# Substitutions at the interface between an antibody Fv and an M48 family peptidase

The target is an M48 family peptidase from Chloroflexota, and the sequence used here may be a single domain of it. Its binding site is mostly helical, with a few loop residues.

Target sequence: MDRTVLRSLVDCWAERLGATVRQVRVQRMRRKWASLSSKGTLTLAQDLLTLPQDLVEYAICHELLHQRFPDHSRGFQAMLSAWLPDWQARERRLMARMVS

Starting Fv: VH: EVQLQQSGPELVKPGASVKISCKASGYTLTVYFMNWMKQSPEKSLEWIGEIYPYSGSTTDNQKFKAKATLTVDKSSSTAYMQLKSLTSEDSAVYYCARGSRFYWGQGTSVTVSS VL: DIVLTQSPASLAVSLGQRATISCRASESLKGPLINRLQWYQQKPGQPPKVLIYAAKKLKSGVPARFSGSGSGTDFSLNIHPVEEDDIAMYFCQQGVTPRPTFGGGTKLEIK

Here is the predicted structure of the unmutated complex.
Amino acid sequence: MDRTVLRSLVDCWAERLGATVRQVRVQRMRRKWASLSSKGTLTLAQDLLTLPQDLVEYAICHELLHQRFPDHSRGFQAMLSAWLPDWQARERRLMARMVS
Amino acid sequence: EVQLQQSGPELVKPGASVKISCKASGYTLTVYFMNWMKQSPEKSLEWIGEIYPYSGSTTDNQKFKAKATLTVDKSSSTAYMQLKSLTSEDSAVYYCARGSRFYWGQGTSVTVSS
Amino acid sequence: DIVLTQSPASLAVSLGQRATISCRASESLKGPLINRLQWYQQKPGQPPKVLIYAAKKLKSGVPARFSGSGSGTDFSLNIHPVEEDDIAMYFCQQGVTPRPTFGGGTKLEIK
């Protein structure tokens, strides 16, 4: 996908989850697909541009929910299940691409 | 600018089907859910369901599951809602709306008369 | 489903005065990130238009005389000063789950 589509996905999911995103940056990242700063900067791995859209959606949702849920508590998982019912399958597919 | 252009008014007999269109422009169709709402006279708005144009996947309000079928044609940037087995209770204005319902189509009036 | 109860059903207010519309939810609208409440204005023959989202945030282009307040289950839309252009129906909407529901509406008139 191109960068315009990626930024639209961020806008869509921020709207859908009610998250605050002040900046979006796309850059090379060694260990993560995404990160979110306390100031609302969402940093996305350039390699996300090579993934199927549903995996990119998961990466974005996961990081946006960390604004409220710093860990992977039952609250974090309940919210993912409500808004991305198949998130566990997506997580498994994405994790398989992080590590050989 | 974001625009959702719906098809025109429908006057139909009981038992018929109608297919309402919602043509989207001004944004990337595949990344935003498309919602459908019903507004009956003197009633609140009711959510019928949503479709994700990227996958064609839907989430339906169980109340409307037998009544409404949501589809999308990505090549024409158009979402569709088909209403079947129409009765007078289906007479309403139907809206499409993008995402969290910040942008709405102009509405499509459906009148079912005997 | 989360039921939203608006009051009053109809409201007549003099120009320049304050209109207050209430929306009460059957369950908390406190989502993980924000209060999941939106306010809409609907004029005859037109689709609803978003005024307020996240209970209190003003949508871009909406005049500052509109404001939202409340949290949890009790929310209000305030219009001050009321202008003739504000004659419309007003609805609240919750989105705390992927299945939104709407309030029954409040009709605002100028007396």

Residues are numbered sequentially along each chain, not by an antibody scheme. All structures and binding effects described here are computational predictions, not measurements.

In the starting model, CDR-H1 lies along the target helix that carries Ser8 to Arg16, while CDR-H2 engages target Arg16, Gln53 and Glu57. CDR-L1 sits by the target loop around Gly18, and CDR-L3 meets target Ala82 and Trp83. Each step is made on, and compared with, the best design so far, called the reference.

## CDR-L1 and the heavy-chain loops along the N-terminal helix

Step 1, light-chain R36Q, is predicted to weaken binding greatly and is discarded. In the reference, light-chain Arg36 hydrogen-bonds to the backbone of target Arg16 and Leu17. The variant cannot be placed reliably on the target, so its contacts are unknown. The shorter glutamine may fail to reach that backbone from CDR-L1 as the loop is arranged here.

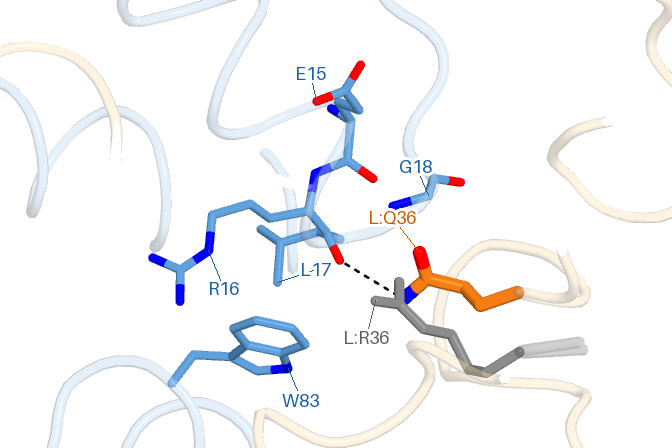
Light-chain R36Q near target Glu15 to Gly18 and Trp83, with the old side chain in gray, the new one in orange and target residues in blue. Each close-up shows one of several predicted models, with close polar atoms joined by dashes; the text counts only contacts that most of the models share.

Step 2, heavy-chain T28I, is predicted to be beneficial and gives the new reference. Threonine at this CDR-H1 position only grazes target Val5 and Ser8, whereas isoleucine rests against target Thr4 and Val5. Both side chains are β-branched, but isoleucine is longer and nonpolar, which probably lets it cover the methyl groups at the start of the helix.

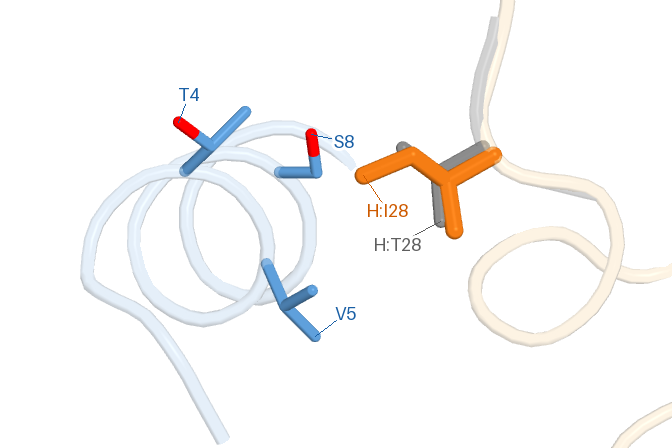
Heavy-chain T28I beside target Thr4, Val5 and Ser8.

Step 3 combines heavy-chain I28T+Y32S with light-chain I34A and scores far below the reference, which stands. Heavy-chain Thr28 keeps only a faint contact with target Val5. Heavy-chain Ser32 still meets target Cys12, but without the broad face of a tyrosine ring. Light-chain Ile34 lies against target Gly18, while alanine merely brushes Gly18 and Arg68. All three side chains shrink, so lost packing is a plausible cause, though it cannot be apportioned among them.

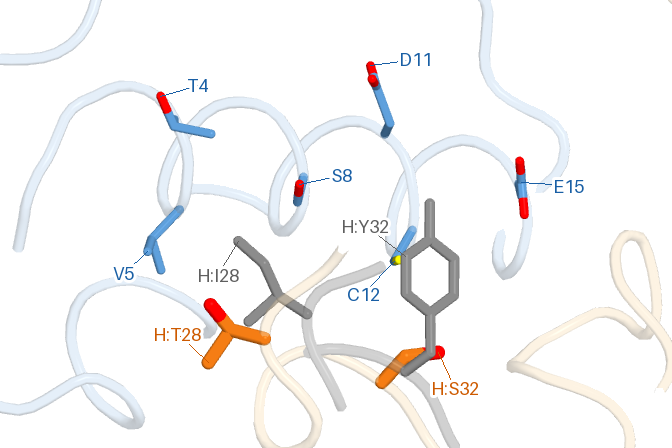
Heavy-chain I28T+Y32S along target Thr4, Val5, Ser8 and Cys12.

In step 4, light-chain L33I is predicted to be neutral, and leucine stays. Light-chain Leu33 contacts target Leu17 and Arg68, whereas isoleucine, which branches nearer the backbone, scarcely reaches Arg68. The leucine's side-chain packing therefore seems to contribute little in this reference.

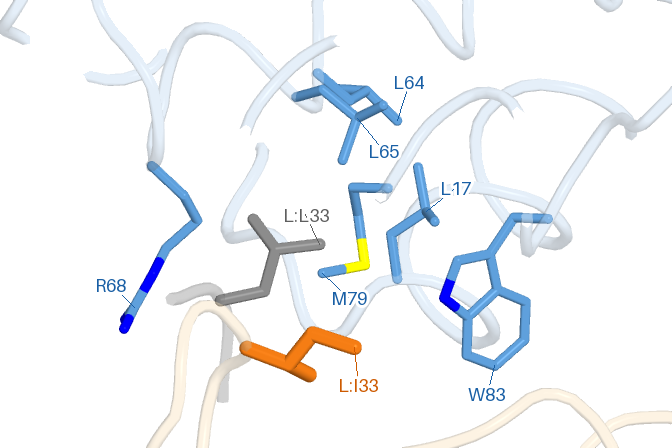
Light-chain L33I with target Leu17, Leu64, Leu65 and Arg68.

For step 5, heavy-chain T30L+Y32E+G99Y, the predicted effect is strongly negative, and none of the substitutions is kept. In the reference, the heavy-chain Thr30 backbone hydrogen-bonds to target Gln53, heavy-chain Tyr32 covers target Cys12, and heavy-chain Gly99 just reaches target Glu15. The variant yields no dependable model of the complex. A new carboxylate near target Asp11 and Glu15 could be repelled, and a tyrosine may not fit in place of glycine, but neither idea is tested separately.

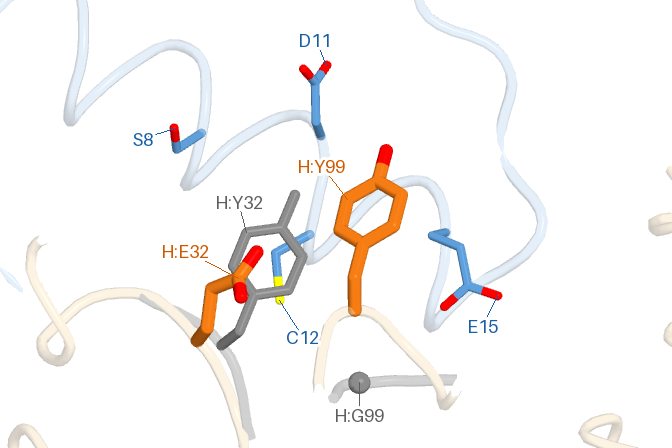
Heavy-chain Y32E+G99Y near target Ser8, Asp11, Cys12 and Glu15.

## CDR-L3 and target Trp83

Step 6 introduces light-chain V96P, and the variant is predicted to bind far worse, so valine remains. Light-chain Val96 has marginal contact with target Trp83, while proline lies against target Arg16 instead. Heavy-chain Ser100 also loses its backbone hydrogen bond and its packing with target Glu15. Proline restricts the backbone, and the change across both chains suggests that it shifts how the Fv sits.

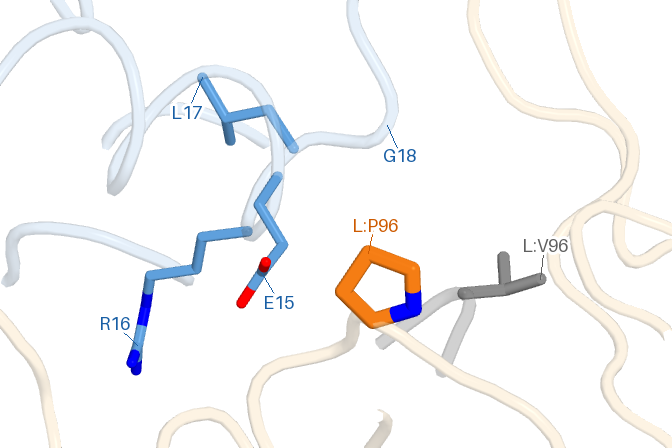
Light-chain V96P near target Glu15 to Gly18, with the old binder superimposed on the new pose.

Step 7, light-chain T97L, is predicted to be deleterious and is dropped. Threonine skims target Trp83, and leucine makes similarly slight contact with target Ala82 and Trp83. These contacts do not explain the loss.

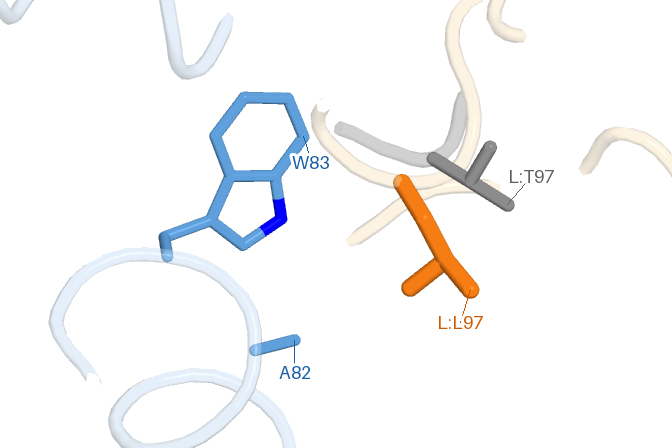
Light-chain T97L beside target Ala82 and Trp83.

## CDR-L1 and the target loop around Gly18

In step 8, light-chain I34T scores about level with the reference and is not adopted. The smaller threonine loosens the contact that isoleucine makes with target Gly18. Elsewhere, heavy-chain Arg98 gains a salt bridge to target Glu15, and heavy-chain Val31 loses contact with target Cys12. These changes may offset each other, or each may matter little.

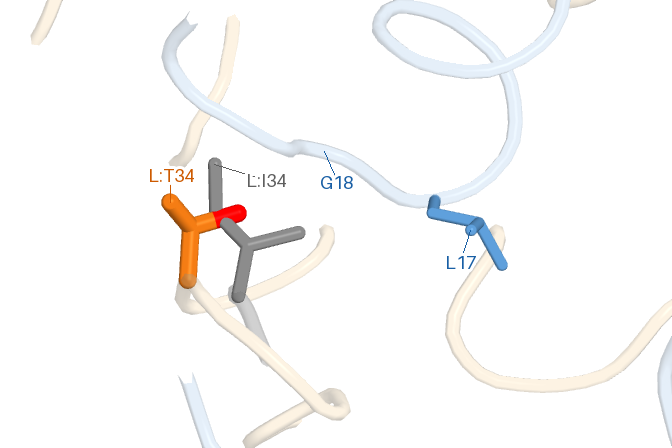
Light-chain I34T next to target Leu17 and Gly18.

Step 9, light-chain R36Y, is predicted to weaken binding substantially, leaving the reference unchanged. In this reference, the arginine hydrogen-bonds to the backbone of target Glu15 and Arg16. Tyrosine instead bonds to the backbone of target Leu17 and leans on that residue. Heavy-chain Arg98 gains a salt bridge to target Glu15, but light-chain Lys30 comes close to the similarly charged target Arg68. The rigid ring may be poorly suited to the carbonyls at the helix end, and charge repulsion may add to the cost.

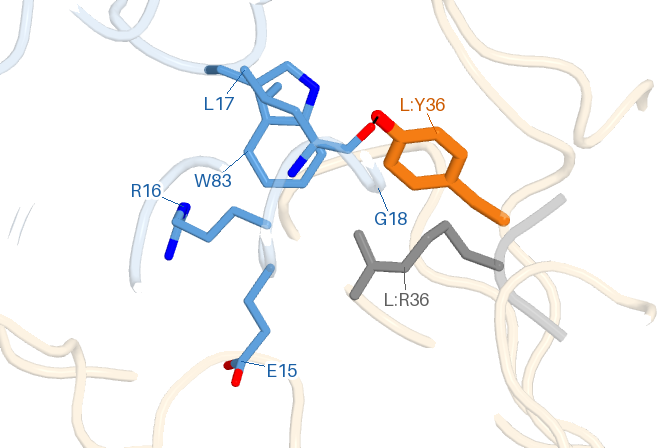
Light-chain R36Y with target Glu15 to Gly18 and Trp83.

Step 10, light-chain P32V, is predicted to strengthen binding and is carried forward. In the reference, light-chain Pro32 contacts target Phe69 and Met79, and its backbone hydrogen-bonds to target Arg68. Valine instead forms backbone-to-backbone hydrogen bonds with target Leu17 and Gly18, and nestles among target Leu17, Ala19, Leu65, Gln67 and Arg68. Unlike proline, valine has an amide hydrogen to donate and a freer backbone, which probably lets the two loops pair.

The backbones of light-chain Lys30 and Gly31 now bond to target Arg68, and heavy-chain Phe33 gains contact with target Trp13. In exchange, heavy-chain Val31 leaves target Cys12, and heavy-chain Ser100 loses its backbone bond to target Glu15.

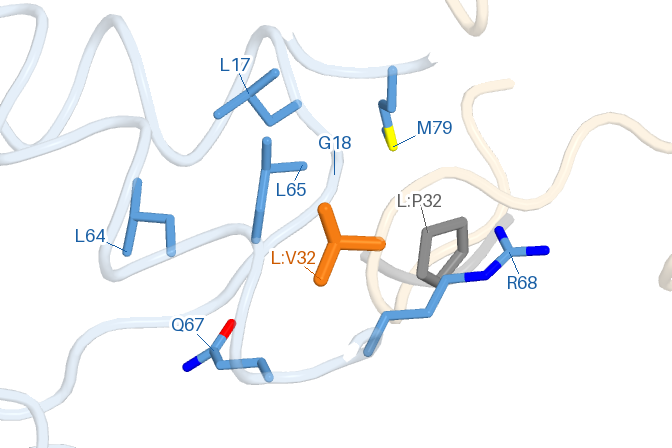
Light-chain P32V among target Leu17, Gly18, Leu65, Gln67, Arg68 and Met79, with the old binder superimposed on the new pose.

Step 11 joins heavy-chain S100V to light-chain I34N+R36Q; the predicted effect is positive, and this design becomes the reference. Light-chain Asn34 keeps the backbone pairing and packing that isoleucine has with target Gly18, and its amide adds hydrogen bonds to the Gly18 backbone and target Thr20. Light-chain Gln36 preserves the arginine's bonds to the backbone of target Glu15 and Arg16. Heavy-chain Val100 gives up the serine's contacts with target Glu15, against which heavy-chain Arg101 now rests. Light-chain Val32 loses its bond to target Gly18 and its packing with target Arg68.

No single substitution can be credited. Notably, R36Q is predicted to be highly deleterious alone in step 1, so the rearranged CDR-L1 or the accompanying substitutions may be what bring glutamine within reach.

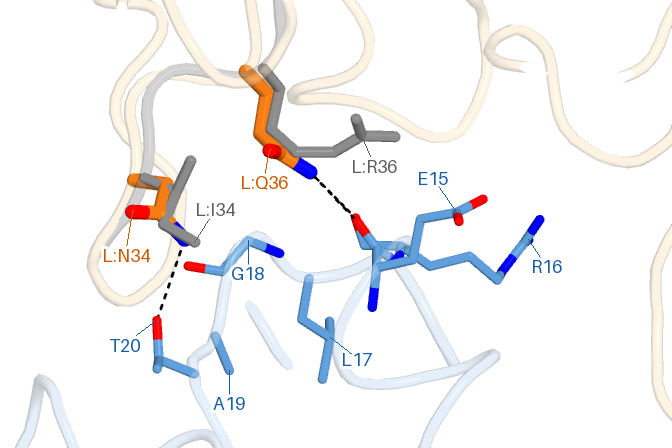
Light-chain I34N+R36Q along target Glu15 to Thr20.

With light-chain L33F, step 12 scores below the reference and is set aside. Light-chain Leu33 pairs with the backbone of target Gly18 and contacts target Gln67. Phenylalanine spreads over target Leu17, Gly18, Ala19, Leu64 and Gln67, but lacks that pairing. Backbone bonds from light-chain Lys30 to target Arg68 and from light-chain Val32 to target Leu17 also disappear, although Val32 gains contact with target Arg68 and Met79. At target Glu15, a salt bridge from heavy-chain Arg98 replaces packing by heavy-chain Arg101. The ring appears to gain surface at the expense of the loop's hydrogen bonds.

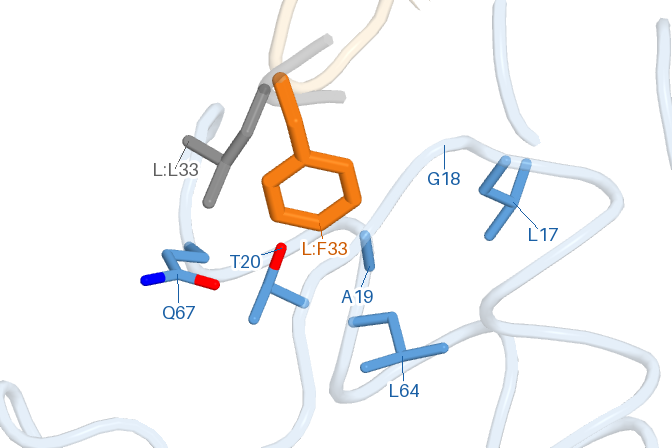
Light-chain L33F with target Leu17 to Thr20, Leu64 and Gln67.

## The heavy-chain flank near target Gln53 and the light-chain loops

Step 13, heavy-chain Y52L with light-chain L33K+T97Y, is predicted to be neutral and is not retained. Heavy-chain Tyr52 hydrogen-bonds to target Gln53 and Glu57, which leucine hardly reaches. Light-chain Lys33 keeps the backbone pairing with target Gly18 and lies along target Ala19 and Gln67. Light-chain Tyr97, like threonine, only grazes target Trp83, while light-chain Pro98 gains contact with target Ala82. Either the Tyr52 bonds are dispensable or the other substitutions compensate.

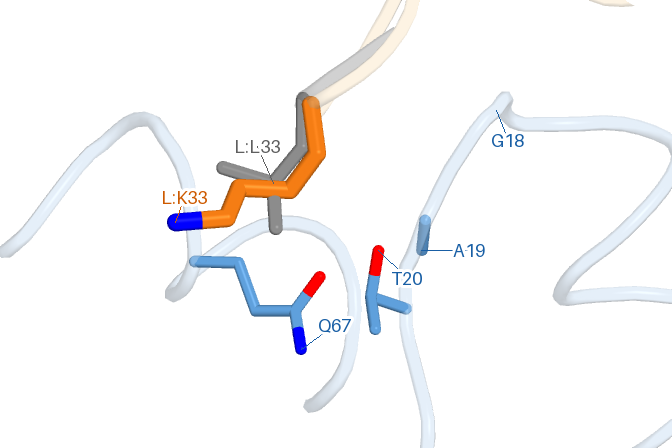
Light-chain L33K beside target Gly18, Ala19, Thr20 and Gln67.

Step 14 makes heavy-chain I28N+V31F and light-chain G31E; the variant is predicted to bind much worse and is rejected. Heavy-chain Asn28 loses the isoleucine's hold on target Thr4 and Val5. Heavy-chain Phe31 contacts target Val5 and Ser8, where valine contacts Ser8 and Leu9. Heavy-chain Thr30 and Tyr54 lose their hydrogen bonds to target Gln53, and heavy-chain Phe33 leaves target Trp13. Light-chain Glu31 keeps the glycine's backbone bond to target Arg68, and its loop neighbours gain some packing. The pattern points to a disturbed heavy-chain surface, although no substitution is isolated.

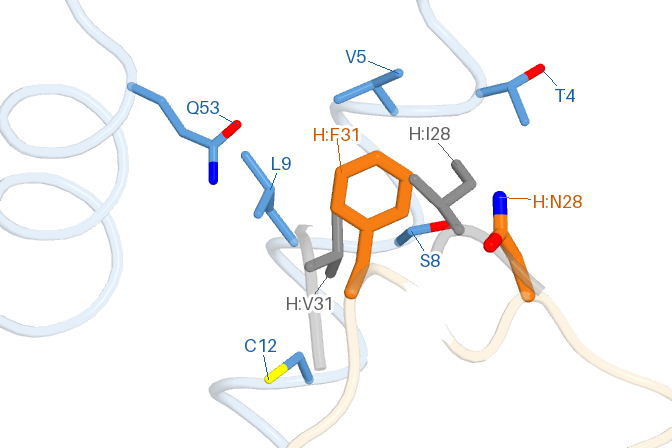
Heavy-chain I28N+V31F near target Thr4, Val5, Ser8, Leu9 and Gln53.

In step 15, heavy-chain Y52G with light-chain K57G+P98Y scores far below the reference and is not kept. Heavy-chain Gly52 loses the tyrosine's contacts with target Gln53 and Glu57. Light-chain position 57 has no persistent target contact before or after, and light-chain Tyr98 adds target Ala82 to the proline's contact with Trp83. CDR-H1 gains some packing, but heavy-chain Tyr54 and light-chain Asn34 lose hydrogen bonds to the backbone of target Gln53 and Gly18, respectively. Adding glycines and removing a proline may loosen the loops, though the individual effects cannot be separated.

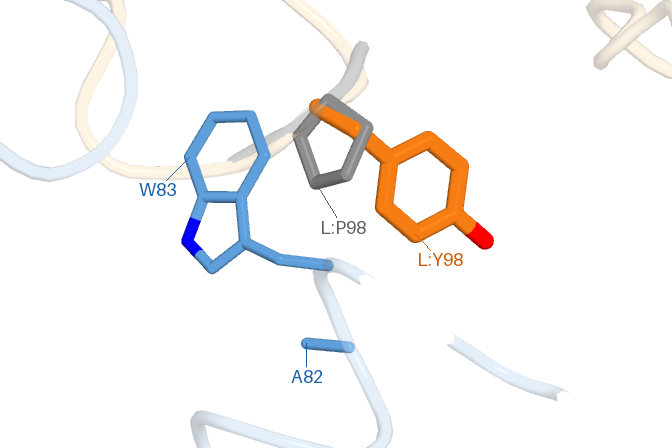
Light-chain P98Y beside target Ala82 and Trp83.

## The whole interface

The best design is the one from step 11, which is predicted to bind far better than the starting Fv and has a confidently modelled interface. It carries heavy-chain T28I+S100V and light-chain P32V+I34N+R36Q.

Final Fv: VH: EVQLQQSGPELVKPGASVKISCKASGYILTVYFMNWMKQSPEKSLEWIGEIYPYSGSTTDNQKFKAKATLTVDKSSSTAYMQLKSLTSEDSAVYYCARGVRFYWGQGTSVTVSS VL: DIVLTQSPASLAVSLGQRATISCRASESLKGVLNNQLQWYQQKPGQPPKVLIYAAKKLKSGVPARFSGSGSGTDFSLNIHPVEEDDIAMYFCQQGVTPRPTFGGGTKLEIK

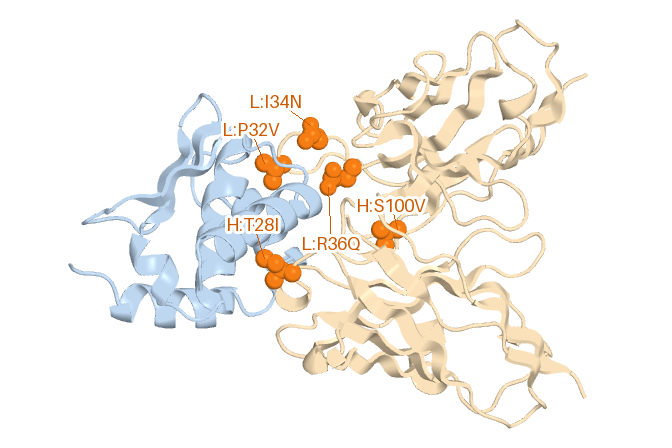
The final complex, with the target in pale blue, the binder in pale orange and side chains that differ from the start as orange spheres.

The predictions favor a CDR-L1 that pairs with the backbone of target Leu17 and Gly18. Valine suits light-chain position 32 better than proline. In that setting, amide side chains at light-chain positions 34 and 36 can bond to the target's loop and helix end, although their support comes from a combined step. Light-chain position 33 appears to accept leucine or lysine, both of which preserve the pairing.

On the heavy chain, the predictions favor nonpolar isoleucine at position 28, against target Thr4 and Val5. The best model also retains heavy-chain Val31, Tyr32 and Phe33 along that helix, the salt bridge from heavy-chain Glu50 to target Arg16, and heavy-chain Tyr52 and Tyr54 at target Gln53. None of these retained residues is tested alone.

The predictions disfavor aromatic rings at light-chain positions 33 and 36, glutamine at light-chain 36 in the original loop, and proline at light-chain 96 or leucine at 97. They also disfavor combinations that strip nonpolar surface from CDR-H1 or put glycines into the loops. Overall, they favor added packing where it leaves the hydrogen bonds to the target's backbone intact.